User: The target is a GCN5 family acetyltransferase from an unclassified Marinomonas: MKEVKEGKAFLESKRLKLRQWQESDLVAFAKLNSDPKVMKFFPNPLGREQSDKLAERLKANISENAYGLWALELLESNTFIGFVGLNKVEVGTGIPDAPMVEIGWRLDASHWGKGYAPEAAKLALDYAFRELKLDEVYSFTSLLNEPSQRVMQKIGMQNTNQDFDHGMLEEGHRLRRHCLYRISSDDWLLTK

The starting design is a 64-residue minibinder: MITEEEFEALRSEIENLDENDAQAVIAAYGMIFSLDMTSEQRAELRERLDEKAGFIRAEYLMMH

Predicted structure:
Amino acid sequence: MKEVKEGKAFLESKRLKLRQWQESDLVAFAKLNSDPKVMKFFPNPLGREQSDKLAERLKANISENAYGLWALELLESNTFIGFVGLNKVEVGTGIPDAPMVEIGWRLDASHWGKGYAPEAAKLALDYAFRELKLDEVYSFTSLLNEPSQRVMQKIGMQNTNQDFDHGMLEEGHRLRRHCLYRISSDDWLLTK
Amino acid sequence: MITEEEFEALRSEIENLDENDAQAVIAAYGMIFSLDMTSEQRAELRERLDEKAGFIRAEYLMMH
């Protein structure tokens, strides 16, 4: 199990560090979770208490599993800019092929459009396939969330054409219909 | 349509739910959104569950 010291990179690229969550992240994380631009494709923004509980849970998941939704830090300024990583998805949400591991991200709006999400996501995929030895990784989002679908495509994932209704959204909700993307270990390793 | 007893049992289940048990939280949201109940009953249970465990919902909807 990879022991994570505070501030140390779990995974690193030229510009980005994926690391364990720390207390200094909480204010910035709450800010992005309350930002309507960031939360456009989610049913509700989060208040401070729920945002802190989420960070604590994500921190615990990384400690317990040696993977998770890592805090994303920009190396040039040591700035927390969101999260990117892997998350276990259980049965019961209506998602085809669950249980599985998904890849996901959420970045502060002022850092969009710089290729940070694809760059960090590729680190996470490489870890998933080389270190965790997973056979496949999934990603899913609302059909309306075209920007995230473009990130899924940029990192080599393919649409499975298995659109589904997310069980954690009520019938009739504008975001309920989701797409499902997938990449296999063979596909990833063949291109890298 | 669920009975009054079934609605009260579900409300009680949500009240006693461990917010850190992601599987139980996921199952509760699934029941609220799949069982045949009134819009008022569904809204009451959803608001209650969001208040307790909305951060779990955000995790599992968040991919993106």
């Amino acid at each position: 199990m990879k022991e994570v010291k505070e501030g140390k990179a779990f995974l690193e690229s030229k510009r980005l560090k994926l690391r364990q969550w720390q207390e200094s992240d909480l204010v910035a994380f709450a800010k992005l979770n309350s930002d309507p631009k960031v939360m456009k494709f989610f049913p509700n923004p989060l208040g401070r208490e729920q945002s802190d509980k989420l960070a604590e849970r994500l921190k615990a998941n990384i400690s317990e599993n040696a993977y998770g939704l890592w805090a994303l830090e920009l190396l040039e300024s040591n700035t927390f800019i969101g999260f990117v990583g892997l998350n276990k998805v259980e049965v019961g949400t209506g998602i085809p092929d669950a249980p599985m591991v998904e890849i996901g991200w959420r970045l502060d709006a002022s850092h969009w459009g710089k290729g940070y999400a694809p760059e960090a996501a590729k680190l996470a995929l490489d870890y998933a396939f080389r270190e965790l030895k997973l056979d496949e990784v999934y990603s899913f989002t609302s059909l309306l969330n075209e920007p995230s679908q473009r990130v899924m495509q940029k990192i080599g994932m393919q649409n499975t054409n298995q659109d589904f209704d997310h069980g954690m959204l009520e019938e009739g909700h504008r975001l309920r219909r989701h797409c499902l993307y997938r990449i296999s270990s063979d596909d990833w390793l063949l291109t890298k | 349509m669920i009975t009054e007893e079934e609605f009260e049992a579900l409300r009680s289940e949500i009240e006693n739910l461990d917010e850190n048990d992601a599987q139980a939280v996921i199952a509760a949201y699934g029941m609220i959104f799949s069982l045949d109940m009134t819009s008022e009953q569904r809204a009451e249970l959803r608001e209650r569950l969001d208040e307790k465990a909305g951060f779990i919902r955000a995790e599992y909807l968040m991919m993106h």

Where do they meet?

Advisor: The binder's second helix lies against target loops carrying G92, T93 and M168 to E170. Its fourth helix meets the target helix bearing Q50, K53, L54 and R57, and its tail reaches target strand residues E102, G104 and W105. All structures and binding effects here, however plausible, are computed rather than measured.

User: The first round is A22->D, where binder A22 grazes target R57. Is it true that the variant and the starting design are predicted to bind about equally?

Advisor: True, about equally. D22 forms a salt bridge with target R57, and binder Q23 gains a hydrogen bond to the target's V91 backbone. The cost of pulling water off these groups may cancel the gain. The start remains the running best.

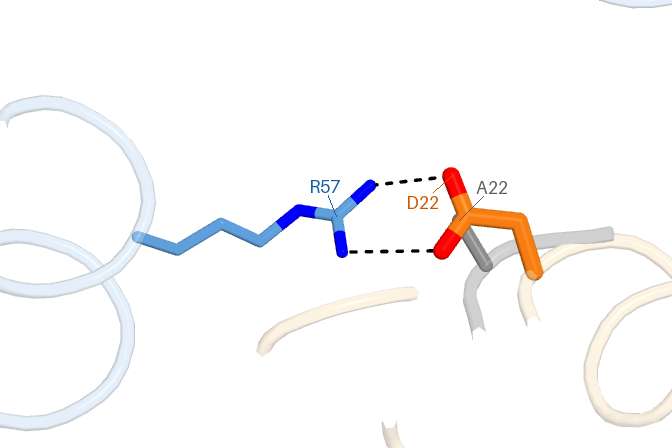
A22->D beside target R57, with the old side chain gray, the new one orange and target residues blue. Dashes in these pictures mark polar contacts in a single prediction; the discussion ignores those that don't recur across predictions.

User: Binder F33 rests on target M168, L169 and E170, and binder I56 on target R57. Judge F33->Y + I56->Q: does predicted binding drop?

Advisor: Yes, sharply. The binder cannot be placed reliably, so its new contacts are unknown. Added polarity may disturb the packing, but neither mutation can be blamed alone.

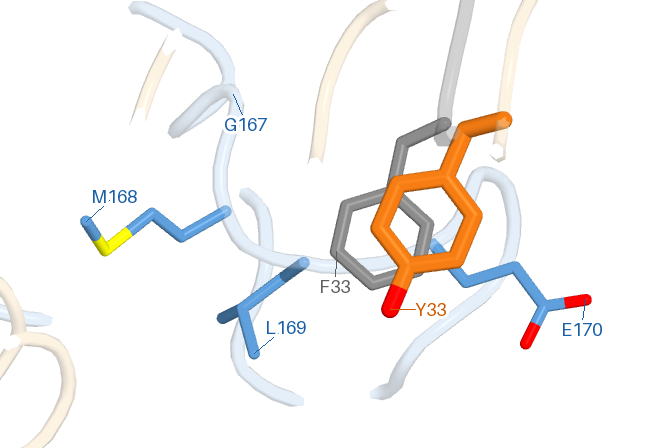
F33->Y with target G167, M168, L169 and E170.

User: Binder R46, in the third helix, forms a salt bridge with target E170. Does R46->N strengthen the modelled hold?

Advisor: Yes, predicted binding strengthens, and this becomes the running best. N46 has no lasting target contact, while the binder's A58 backbone gains a hydrogen bond to target R106. The binder may settle differently, though the local contacts do not explain the gain.

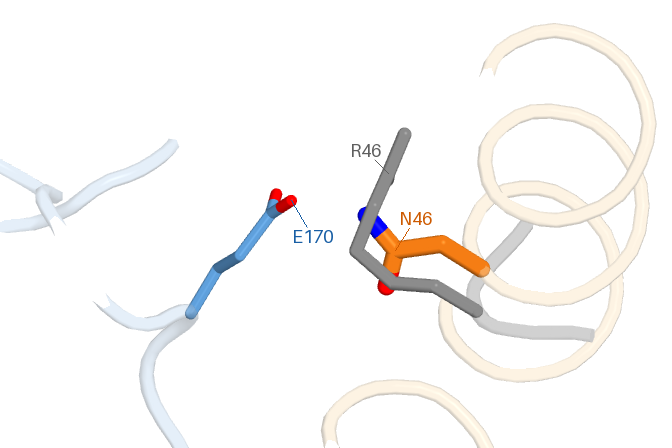
R46->N with target E170.

User: Binder R57 lies against target M168 and hydrogen-bonds to its backbone. True or false: R57->L strengthens predicted binding.

Advisor: False; it is essentially unchanged, so arginine stays. L57 still leans on target M168, suggesting that nonpolar contact suffices here. Elsewhere, the binder's backbone gains a hydrogen bond from N20 to target R57 and loses one from H64 to target S148.

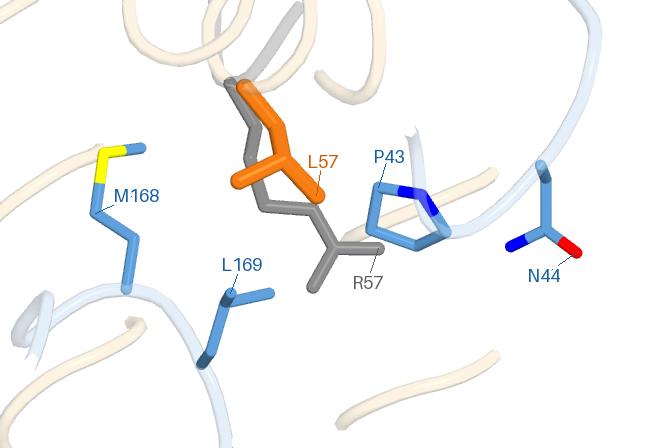
Binder R57->L with target P43, N44, M168 and L169.

User: Binder V25, in the second helix, just brushes target M168. The claim is that V25->E and the running best bind about equally in the predictions. True or false?

Advisor: False; the variant is predicted to bind far worse. E25 finds no stable partner on the target. Perhaps its charge is poorly tolerated in nonpolar surroundings, or unsettles the binder's own packing.

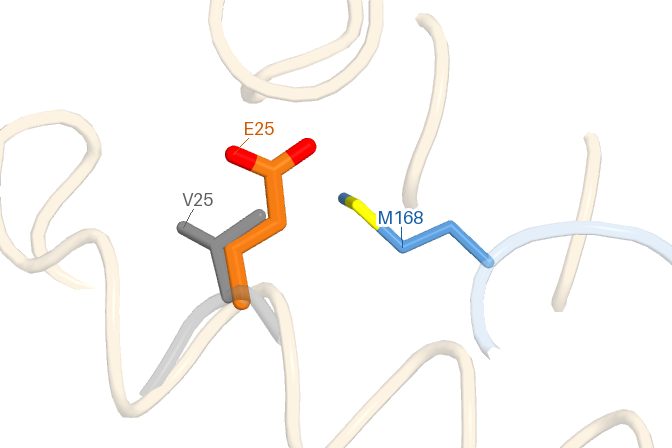
V25->E with target M168.

User: Binder A22 skims target R57, and binder I56 presses against it. With A22->K + I56->K, does computed binding fall?

Advisor: Yes, steeply, and no dependable arrangement of the complex emerges. Two lysines near the target's arginine plausibly cause repulsion, though their separate effects are unknown.

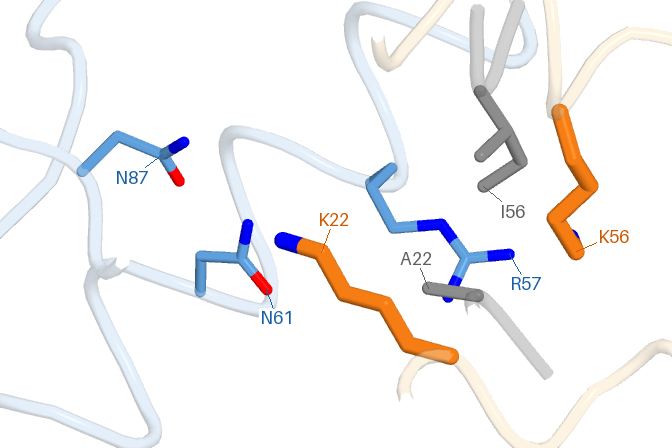
A22->K + I56->K with target R57, N61 and N87.

User: Binder E8, in the first helix, has no regular contact with the target. Does E8->Q tighten predicted binding?

Advisor: No, it stays roughly level, and the running best stands. Q8 is also off the interface, which probably explains the indifference. Binder H64 loses its backbone hydrogen bond to target S148 at no evident cost.

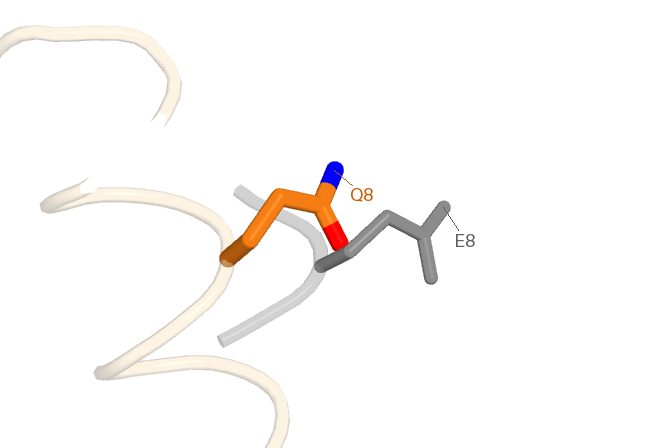
E8->Q, with no target residue near enough to draw.

User: Binder I26 sits against target G92, T93 and M168, and binder Y29 also meets M168. True or false: I26->T + Y29->H improves modelled binding.

Advisor: False; it gets much weaker, and the binder's placement becomes uncertain. Smaller, more polar side chains probably give target M168 poorer cover, although either mutation could be responsible.

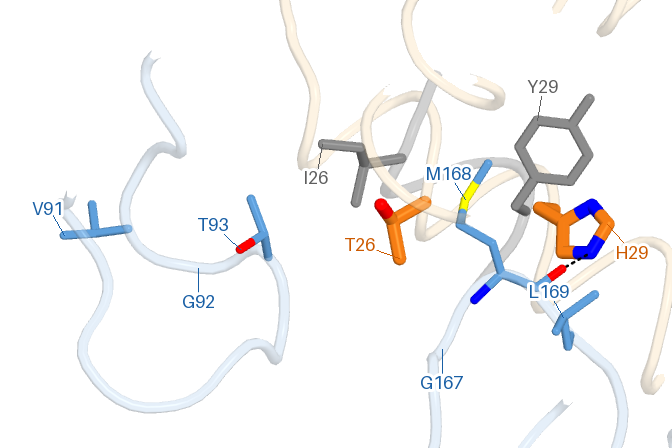
I26->T + Y29->H with target V91 to T93 and G167 to L169.

User: In the tail, binder M62 lightly touches target F42 and R106, while binder M63 skims target G104, W105, R106, N145 and S148. Is it true that M62->G + M63->T is predicted to bind about as well as the running best?

Advisor: False; the variant is predicted to bind better, and both mutations carry forward. G62 only grazes target F42, E102 and F140. T63 nestles against target G104 and W105, hydrogen-bonds to W105's side chain and backbone, and uses its own backbone to bond with target F140, T141 and N145. Binder L61 and H64 also gain contacts. Glycine's flexibility may let the small, hydroxyl-bearing threonine seat against the strands, but the credit belongs to the pair.

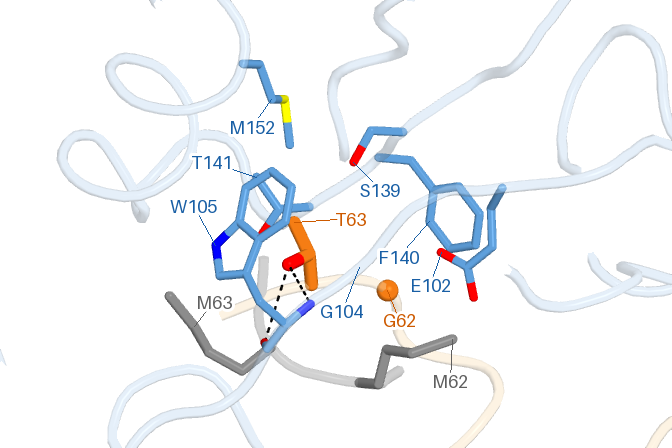
M62->G + M63->T with target residues including E102, G104, W105, F140 and T141.

User: Starting from those contacts of binder G62 and T63, judge G62->N + T63->V: does predicted binding drop?

Advisor: Yes, by a large margin, so G62 and T63 stay. N62 meets target L46 and hydrogen-bonds to target R106, while V63 lies on target L54 and L69, without threonine's hydrogen bonds. Binder R42, R57 and Y60 lose contacts too. Valine resembles threonine in shape but lacks its hydroxyl, and asparagine needs more room than glycine; either could displace the tail.

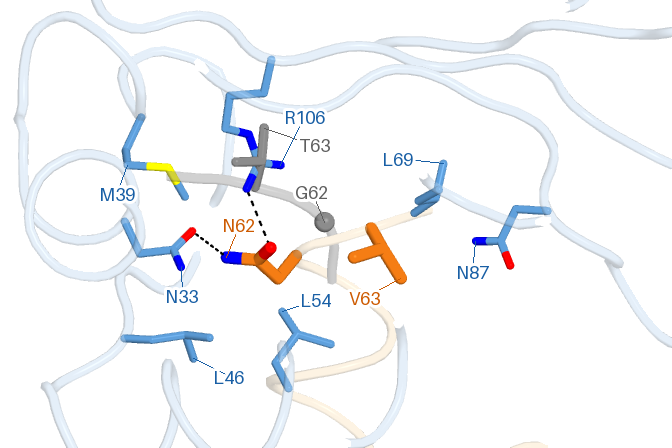
G62->N + T63->V, with the old binder laid onto the new pose, near target L46, L54, L69 and R106.

User: Binder G30 brushes target G167. Binder E59 forms a salt bridge with target R57 and a hydrogen bond with N87, while binder Y60 touches target V89 and hydrogen-bonds to R57 and H166. Does G30->V + E59->L + Y60->N strengthen the predicted hold?

Advisor: Yes, it does, giving a new running best. V30 rests on target G167, L59 on target L54 and L58, and N60 on target M168, keeping the backbone bond to H166. Binder N20 gains a backbone bond to target R57, while binder I26 and I56 shed some packing. Leucine plausibly suits the nonpolar face of the target helix, but no single mutation is isolated.

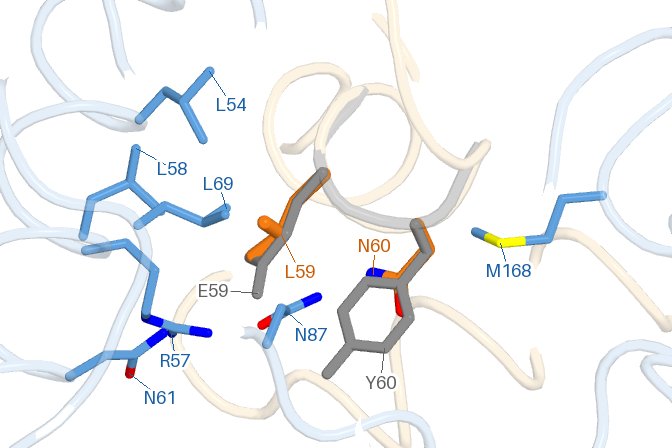
E59->L + Y60->N with target residues including L54, R57, L58, N87 and M168.

User: Binder F55 lies across target Q50, K53, L54 and R57, with a backbone hydrogen bond to Q50. True or false: F55->H strengthens computed binding.

Advisor: False; it hardly changes, and F55 stays. H55 still covers target Q50, K53 and L54, so a smaller ring seems sufficient. Binder I26 regains target G92 and T93, while binder A58 leaves target L46.

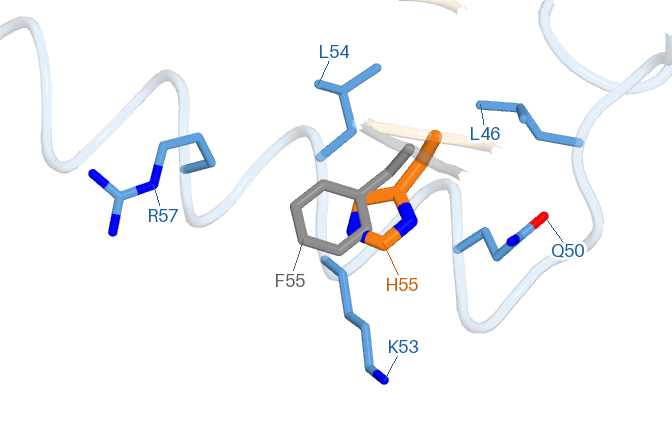
F55->H with target L46, Q50, K53, L54 and R57.

User: F33->N + F55->H replaces the binder rings lying on target M168 to E170 and on the target's Q50 helix. The claim is that predicted binding about matches the running best. True or false?

Advisor: True, so neither is adopted. N33 hydrogen-bonds to the target's M168 backbone and still touches L169 and E170, while H55 hydrogen-bonds to target Q50 and retains most of the packing. Polar bonds may offset the lost ring contacts.

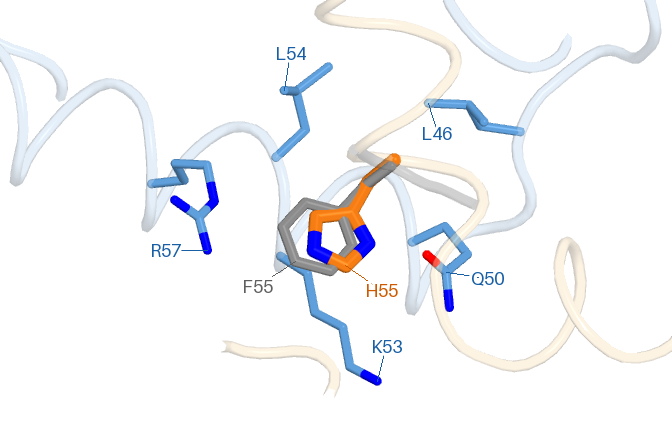
F55->H from this pair, with target L46, Q50, K53, L54 and R57.

User: Binder I26 now leans only on target M168. Judge I26->V: does modelled binding drop?

Advisor: No, it holds steady, and the running best is unchanged. V26 still reaches target M168, so isoleucine's extra carbon appears dispensable.

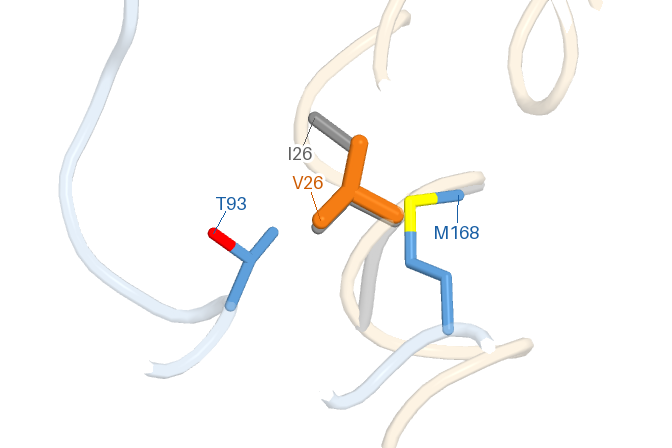
I26->V with target T93 and M168.

User: Binder F33 covers target M168 to E170, and binder D50 grazes target N44 and Q50. Does F33->N + D50->T strengthen predicted binding?

Advisor: No, it stays about where it is, and the pair is set aside. N33 bonds to the backbone of target G167 and M168, and T50 remains peripheral. Binder K52 and R57 add contacts, yet these bring no clear predicted benefit.

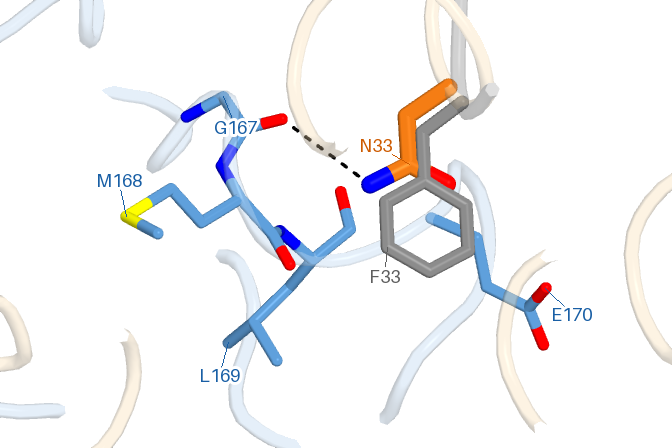
F33->N with target G167, M168, L169 and E170.

User: D50->T + F55->H alters the binder's light touch on target N44 and Q50 and its ring on the Q50 helix. True or false: predicted binding improves.

Advisor: False; it is much the same, so the running best stands. T50 skims target Q50, H55 rests on target Q50, K53 and L54, and binder G54 loses its backbone bond to Q50. This edge of the interface seems forgiving.

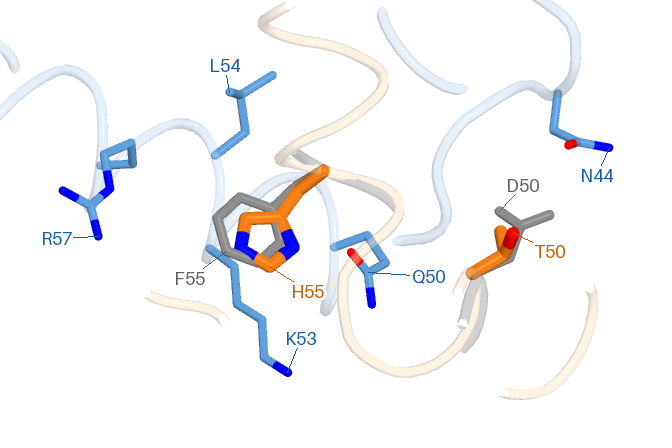
D50->T + F55->H with target N44, Q50, K53, L54 and R57.

User: Binder Q23 touches target E90, and binder F33 lies on target M168 to E170. Is it true that Q23->K + F33->N and the running best are expected to bind about equally?

Advisor: True, about equally, and neither is kept. K23 makes no persistent contact, despite carrying the opposite charge to target E90. N33 again bonds to the target's M168 backbone and touches L169 and E170, probably compensating for the ring.

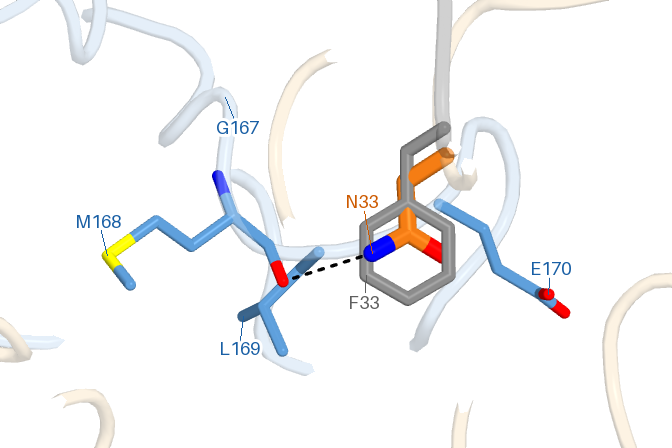
F33->N from this pair, with target G167 to E170.

User: Which design is best overall?

Advisor: It carries G30->V + R46->N + E59->L + Y60->N + M62->G + M63->T and is predicted to bind far better than the start, with a confidently modelled interface: MITEEEFEALRSEIENLDENDAQAVIAAYVMIFSLDMTSEQRAELNERLDEKAGFIRALNLGTH

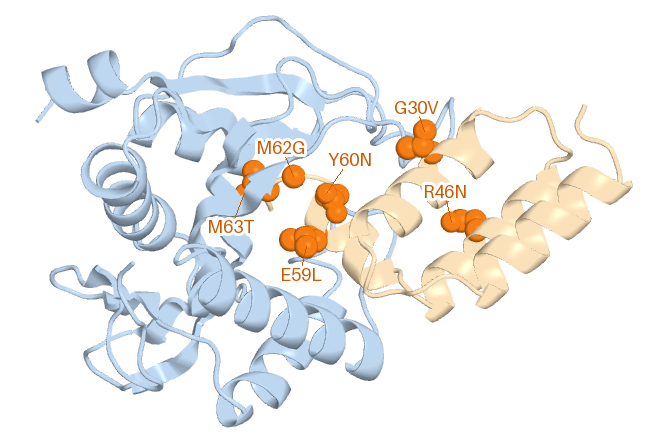
The whole final complex, with the target pale blue, the binder pale orange and side chains that differ from the start as orange spheres.

User: What does this target want from a binder?

Advisor: The predictions favor a tail with small residues, G62 and T63, whose threonine hydrogen-bonds to target W105, F140 and T141. They favor nonpolar cover for target G167 and M168 from binder I26, Y29 and V30, with valine also acceptable at 26. Along the target helix, they favor binder L59 against L54 and L58, introduced together with V30 and N60, and accept either phenylalanine or histidine at binder position 55. Binder position 33 takes phenylalanine or asparagine, and 46 does better with asparagine than arginine.

The predictions argue against glutamate at binder position 25, paired lysines near target R57, and the combinations F33->Y + I56->Q, I26->T + Y29->H and G62->N + T63->V. Salt bridges alone are a poor guide here: adding one leaves predicted binding level, while two improving rounds each give one up.